# Mutating a minibinder against a Methylibium sigma factor

The target was a sigma-70 family RNA polymerase sigma factor from an unclassified Methylibium, possibly just one domain of it: MTPSTADTAATVRNEQLHQHGALVRRIAKRMRARLPANVEMDELLQAGLIGLNEAITRFEESFGASFDTYASRRIEGAMLDSLRAADTLSRDARAHQRAIRAAVQALEHRLLRPPRAME

The starting design was a helical minibinder of 73 residues: SEEEILKIMVELAEEVYEASKNKKTSFSEAAFNAMVKFLNEALNSGVSNEEANELLKKFRKLVKELLEEELKQ

Predicted starting complex, target first:
Amino acid sequence: MTPSTADTAATVRNEQLHQHGALVRRIAKRMRARLPANVEMDELLQAGLIGLNEAITRFEESFGASFDTYASRRIEGAMLDSLRAADTLSRDARAHQRAIRAAVQALEHRLLRPPRAME
Amino acid sequence: SEEEILKIMVELAEEVYEASKNKKTSFSEAAFNAMVKFLNEALNSGVSNEEANELLKKFRKLVKELLEEELKQ
Repeated sequence: MTPSTADTAATVRNEQLHQHGALVRRIAKRMRARLPANVEMDELLQAGLIGLNEAITRFEESFGASFDTYASRRIEGAMLDSLRAADTLSRDARAHQRAIRAAVQALEHRLLRPPRAME
Repeated sequence: SEEEILKIMVELAEEVYEASKNKKTSFSEAAFNAMVKFLNEALNSGVSNEEANELLKKFRKLVKELLEEELKQ
């Protein structure tokens, strides 16, 4: 079967995110074991997924390394960067608080809109 | 569009809540699966990688806040 060029590109990207999810999980487990107990697994997974997405976007065969090697480096780096950002708590706490407020407001807007069913 | 992405975000957050409440999967497992789905849908909607990554951060915080509120009750 020969898919179109556009279908192939979108399919490859979606498959790469799913295919390498296990890599993100493995790296997160390894790093979690070496980090303080208050570091949450979902935080590491989210940071790692951003790193994976960037690796998929930027990887070139000319780099001379396998994708897994390149992606692992970017995933680990993204996780470490996330932890460093958490160390600047007073500013980031206010940014976090604003993000939570925005999410609550978005939920309130959904509930205030006339939906077909209330939940 | 912004409204479409927000709707997807809320729908996937509800999926994580239901999966976790029904004990089908752990929170981190359910959250990761939803984050992958959300990132794919955001990217397919045509937003930039940078926008999709920022939306993913907001999605995780929404999901976590939703479950923390439920557990406090």

The site was a helical surface where the target's nonpolar Leu17, Val24, Leu45, Leu49 and Ile50 lay among polar residues such as Asn14, His18, Asp42 and Gln46. The binder met it mainly with its second helix, which carried positions 27 to 44, and its third, which carried positions 49 to 64. All structures and binding effects here are model predictions, and none was measured in an experiment. Mutations always refer to the binder, and each mutant was built on the running best and compared with it.

1. S28E replaced a second-helix serine that rested against the target's Met41. The mutant ranked about level with the starting design and was set aside. Glutamate reached Leu45 as well as Met41, but the binder's Leu56 lost touch with the target's Leu49.

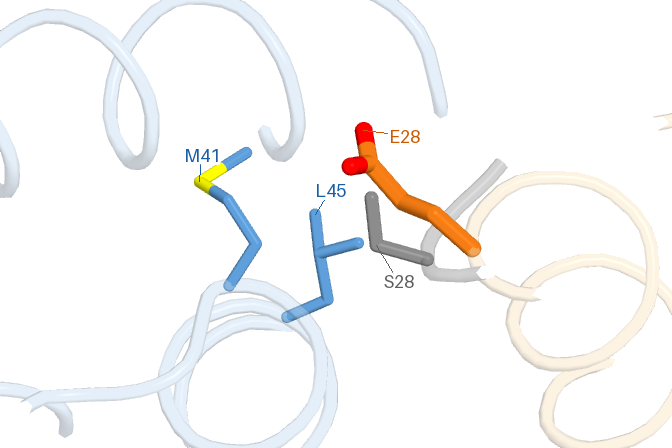
S28E beside the target's Met41 and Leu45, with the old side chain gray, the new one orange and target residues blue. Throughout, dashed lines are the polar contacts of just the one model drawn; only those that persist from model to model count as bonds in the text.

2. N40I removed an asparagine that lay against the target's Asn14 and hydrogen-bonded to His18. This mutant ranked higher and became the running best. Isoleucine gave up the hydrogen bond but packed against Asn14, His18 and Leu17. Covering this partly nonpolar patch was probably worth more than the polar link.

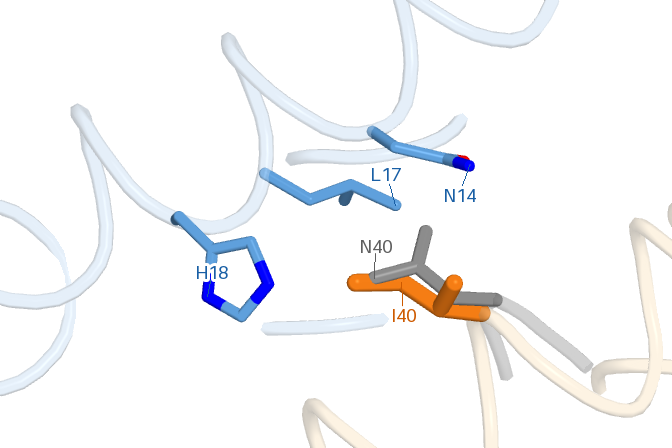
N40I with the target's Asn14, Leu17 and His18.

3. I40K put a lysine in place of that isoleucine, between the target's Asn14, Leu17 and His18. It ranked lower, so Ile40 stayed. Lysine lost the His18 contact, and the binder's Asn44 lost a hydrogen bond to the target's Arg13. A flexible, positive side chain may be a poor fit so near that arginine.

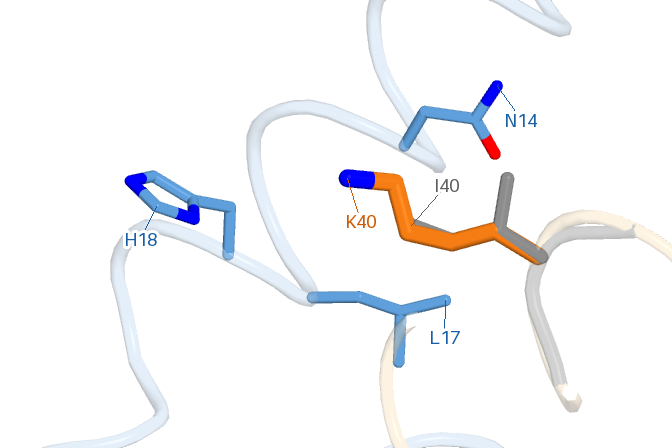
I40K near the target's Asn14, Leu17 and His18, with the old binder laid onto the new pose.

4. In S28E+V36I+K37D+K57T, Ser28 had touched the target's Met41 and Val36 its Leu49. Lys37 had no steady partner, and Lys57 only grazed Gln46 and Ile50. The combination ranked higher, and all four mutations were carried forward. Ile36 spanned Leu17, His18 and Leu49, Asp37 hydrogen-bonded to His18, and Thr57 and the binder's Asn53 both bonded to Gln46. Glu28 made no lasting contact. Fuller packing and new polar links could both have helped, though no single mutation could be credited.

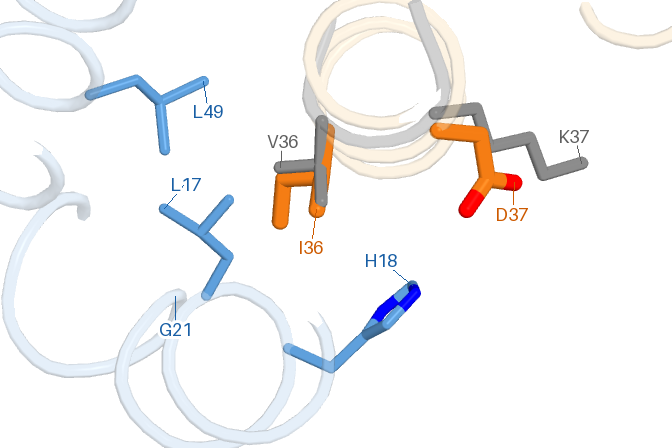
V36I and K37D with the target's Leu17, His18, Gly21 and Leu49.

5. K58R exchanged a third-helix lysine that had no steady contact with the target. The ranking was essentially unchanged, and the lysine was kept. Arginine found no partner either, as might be expected of a like-charged swap outside the interface.

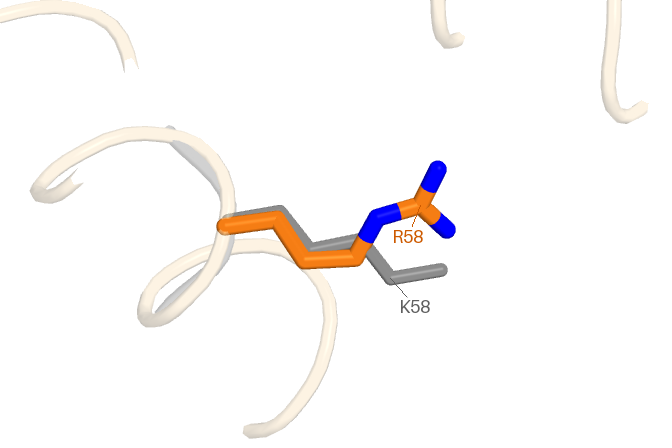
K58R, with no target residue close enough to be drawn.

6. L56W enlarged a leucine that sat against the target's Gln46 and Ile50. The mutant ranked lower and was dropped. Tryptophan kept Gln46 but not Ile50, and the binder shifted. Its first helix picked up contacts with the target's Ala99 and Ala103, while Asp37 lost its bond to His18 and Leu39 left Leu17. The large ring probably did not fit the leucine's space.

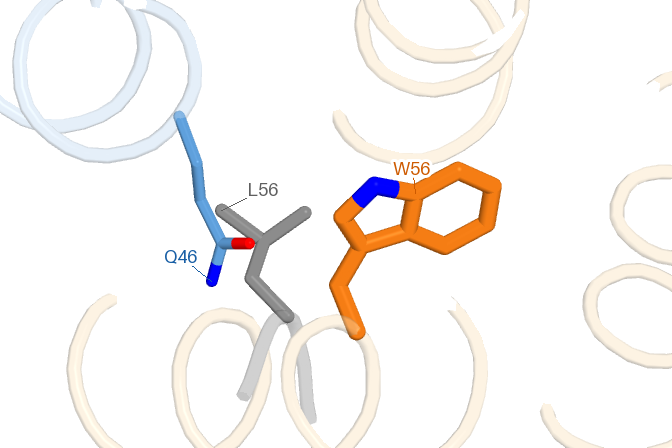
L56W beside the target's Gln46, with the old binder laid onto the new pose.

7. F32Y+I40T+L56F+T57I touched both contact helices. Phe32 had nestled among the target's Gly21, Val24, Arg25, Leu45 and Leu49, and Ile40 against Asn14 and His18. Leu56 had met Gln46 and Ile50, and Thr57 had bonded to Gln46. The result ranked far lower and was discarded. The model could not place this binder reliably, leaving no new contacts to interpret and no way to assign blame.

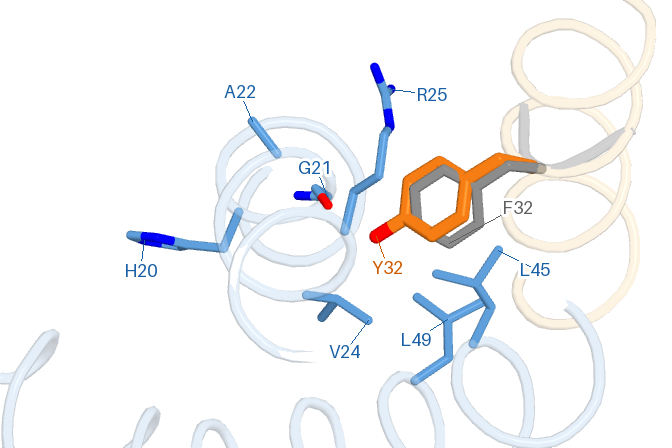
F32Y laid onto the earlier design's pose, near the target's Gly21, Val24, Arg25, Leu45 and Leu49.

8. A31L+L66M+E70A changed one residue in the second helix and two in the third, none in steady contact with the target. It ranked higher and took over as the running best. Leu31 now packed against the target's Asp42, the binder's Met35 gained Leu45, and Thr57 added a backbone hydrogen bond with Gln46. Met66 and Ala70 stayed clear of the target. Leu31 may have filled out the interface edge, but it was not tested alone.

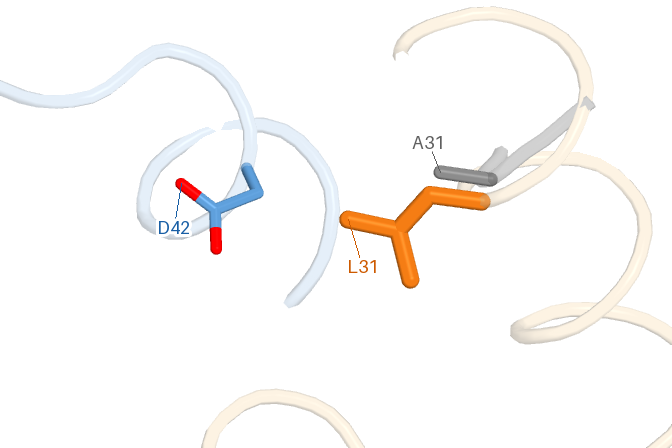
A31L beside the target's Asp42.

9. I40M+N44E+T57I+R60L altered Ile40, on the target's Asn14 and His18, and Asn44, bonded to Arg13. It also replaced Thr57 and Arg60, both bonded to Gln46, with the arginine also touching Glu43 and forming a salt bridge to Asp42. This mutant ranked far lower and was not kept. Met40 held the old contacts and Glu44 bonded to Asn14, but the binder shifted and Ile57 met Leu89. The salt bridge vanished, along with the bonds to Gln46 from positions 53, 57 and 60. Nonpolar side chains cannot replace those links, which was a likely part of the cost.

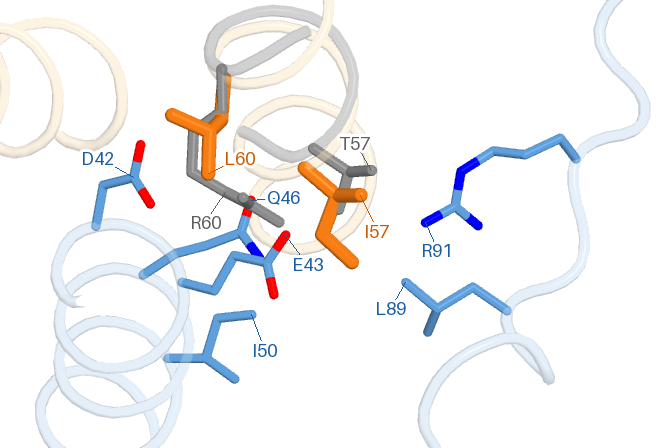
R60L and T57I near the target's Asp42, Glu43, Gln46 and Leu89, with the old binder laid onto the new pose.

10. Before L39Q+I40V+N44A+L56A, Leu39 had covered the target's Leu17 and Leu49, Ile40 its Asn14 and His18, and Leu56 its Gln46 and Ile50. Asn44 had bonded to Arg13. The mutant fell far below the running best, which stood. No dependable binding arrangement emerged. Shrinking several side chains while making Leu39 polar plausibly removed too much nonpolar surface.

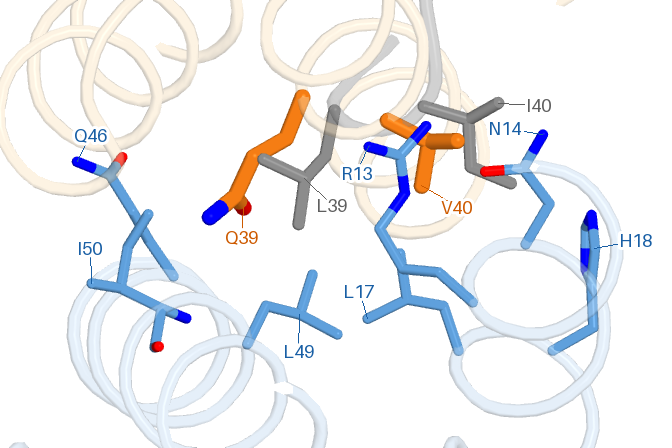
I40V and L39Q laid onto the earlier design's pose, near the target's Asn14, Leu17, His18 and Leu49.

11. E28K+F32Y+R60N changed Glu28, which brushed the target's Arg25 and Met41, along with Phe32 in its pocket beside Gly21 and Arg60 on Asp42, Glu43 and Gln46. It ranked lower and was left behind. Lys28 only skimmed Arg25, while Tyr32 kept the pocket contacts and added a hydrogen bond to the Gly21 backbone. Asn60 still bonded to Gln46, but neither it nor Leu31 touched Asp42. The missing salt bridge was a plausible cause, though the tyrosine's own effect remained unknown.

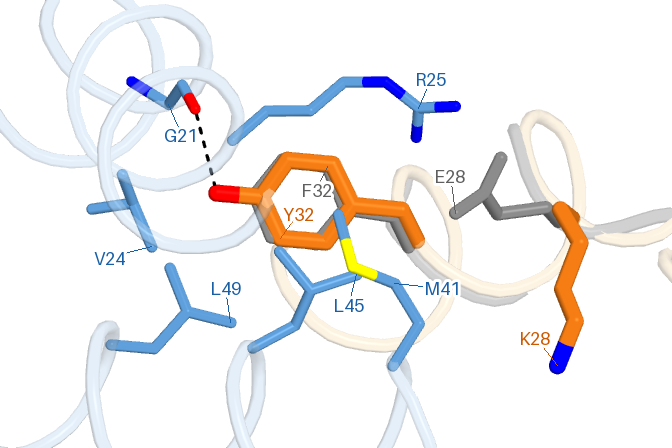
F32Y and E28K with the target's Gly21, Val24, Arg25, Met41, Leu45 and Leu49.

12. F32L+I36M+N53D replaced the same phenylalanine, the isoleucine over the target's Leu17, His18 and Leu49, and the binder's Asn53, which bonded to Gln46 and touched Ile50. The ranking came out far lower, and none was adopted. Leu32 no longer reached Val24, while Met36 and Asp53 kept their predecessors' partners. So small a change in contacts did not explain the drop. A looser pocket, or a new negative charge against Ile50, may have contributed.

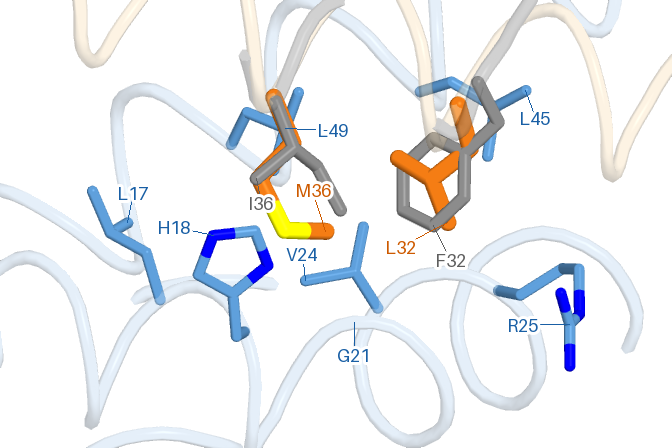
F32L and I36M with the target's Leu17, His18, Gly21, Val24, Arg25, Leu45 and Leu49.

13. E28K+I36V+N53M+L56I revisited Glu28, loosely beside the target's Arg25 and Met41, and Ile36, on Leu17, His18 and Leu49. It also changed the binder's Asn53 and Leu56, both on Gln46 and Ile50. This mutant ranked far lower and was rejected. Lys28 had no steady partner, Val36 lost Leu17, Met53 lost the Gln46 bonds, and Ile56 lost Ile50. The binder's Met35 also came away from Leu45 and Leu49. Losses on both helices probably added up.

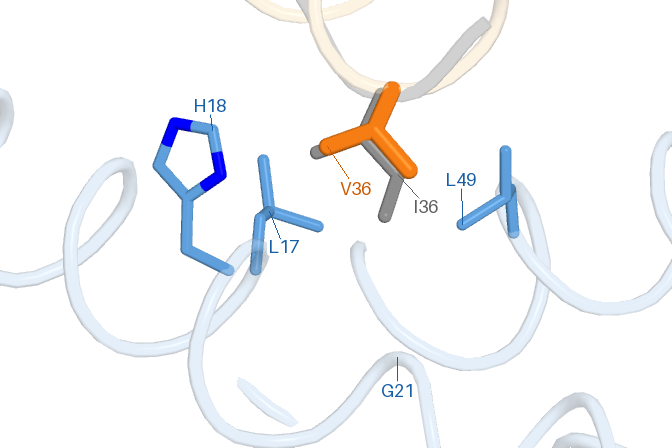
I36V with the target's Leu17, His18, Gly21 and Leu49.

14. A42V+N44D+E54R changed Asn44, hydrogen-bonded to the target's Arg13, and two binder residues with no steady target contact. It ranked about the same, leaving the running best in place. Asp44 formed a salt bridge with Arg13 and a hydrogen bond with Asn14, while Val42 and Arg54 stayed out of the interface. At the rim of a site, competition from water may leave such links worth little.

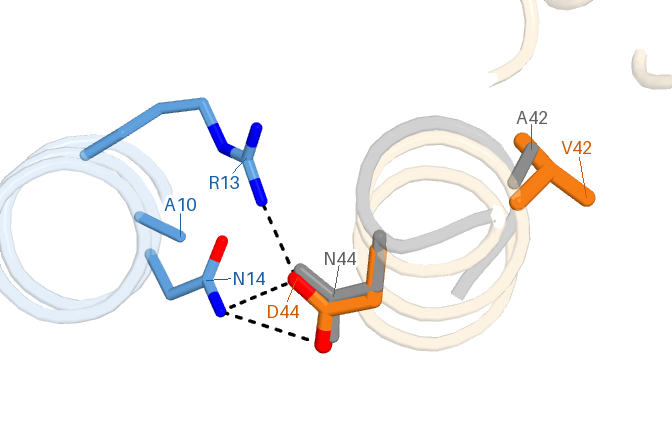
N44D and A42V near the target's Ala10, Arg13 and Asn14.

15. L12I+K24E+N44D again replaced the asparagine bonded to the target's Arg13, this time with changes to the binder's first-helix Leu12 and loop residue Lys24, neither in steady contact. The mutant ranked lower and was not retained. Asp44 made the same links as before, and Ile12 and Glu24 made none, but the binder shifted and Arg60 stopped packing against Gln46. The distant mutations may have acted through the binder's fold, although the contacts did not settle this.

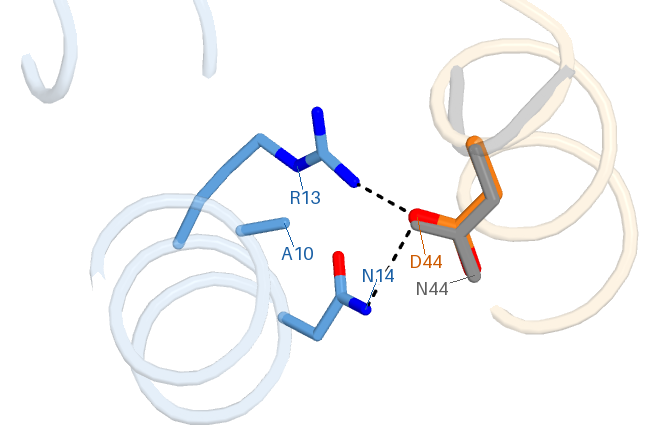
N44D near the target's Ala10, Arg13 and Asn14, with the old binder laid onto the new pose.

16. F32M changed only the phenylalanine among the target's Gly21, Val24, Arg25, Leu45 and Leu49. It ranked lower, and Phe32 remained. Methionine touched the same residues, though Thr57 lost its backbone bond with Gln46. A flat, rigid ring probably filled the space over the tiny glycine better than a flexible chain did.

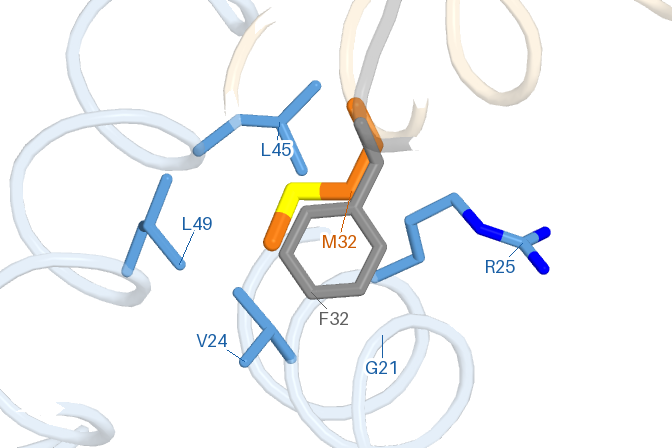
F32M with the target's Gly21, Val24, Arg25, Leu45 and Leu49, with the old binder laid onto the new pose.

The best design overall was mutant 8, carrying S28E+A31L+V36I+K37D+N40I+K57T+L66M+E70A. It ranked far higher than the start, with a confidently predicted interface. Its sequence was: SEEEILKIMVELAEEVYEASKNKKTSFEEALFNAMIDFLIEALNSGVSNEEANELLTKFRKLVKEMLEEALKQ

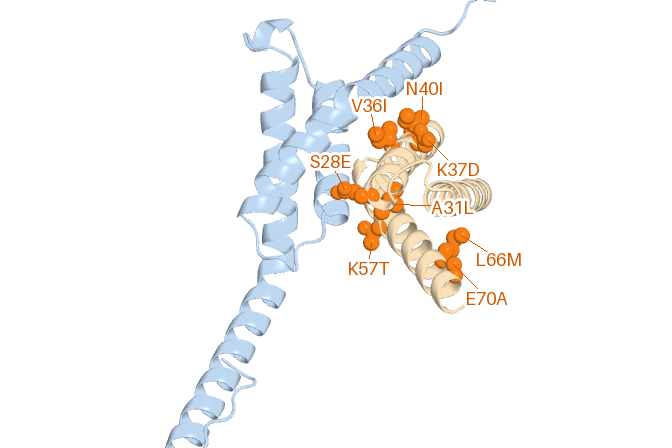
The final complex, with the target pale blue, the binder pale orange and side chains that differ from the start as orange spheres.

The predictions favored a nonpolar face on the binder's second helix. Phenylalanine suited position 32, in the pocket around the target's Gly21, and isoleucine suited position 40, against Asn14 and His18. Met35, Ile36 and Leu39 covered the target's Leu17, Leu45 and Leu49 between them, with Leu31 and Asp37 at the edges. On the third helix, the favored pattern was Leu56 against Ile50, hydrogen bonds from Asn53, Thr57 and Arg60 to Gln46, and salt bridges from Arg60 and Lys64 to Asp42. Only positions 32, 40 and 56 among these were tested singly, so the rest was less certain.

The predictions argued against methionine at 32, lysine at 40, tryptophan at 56, and combinations that thinned the nonpolar face or stripped the polar partners from Asp42 and Gln46. An extra salt bridge to Arg13 at the rim brought no evident gain in predicted binding.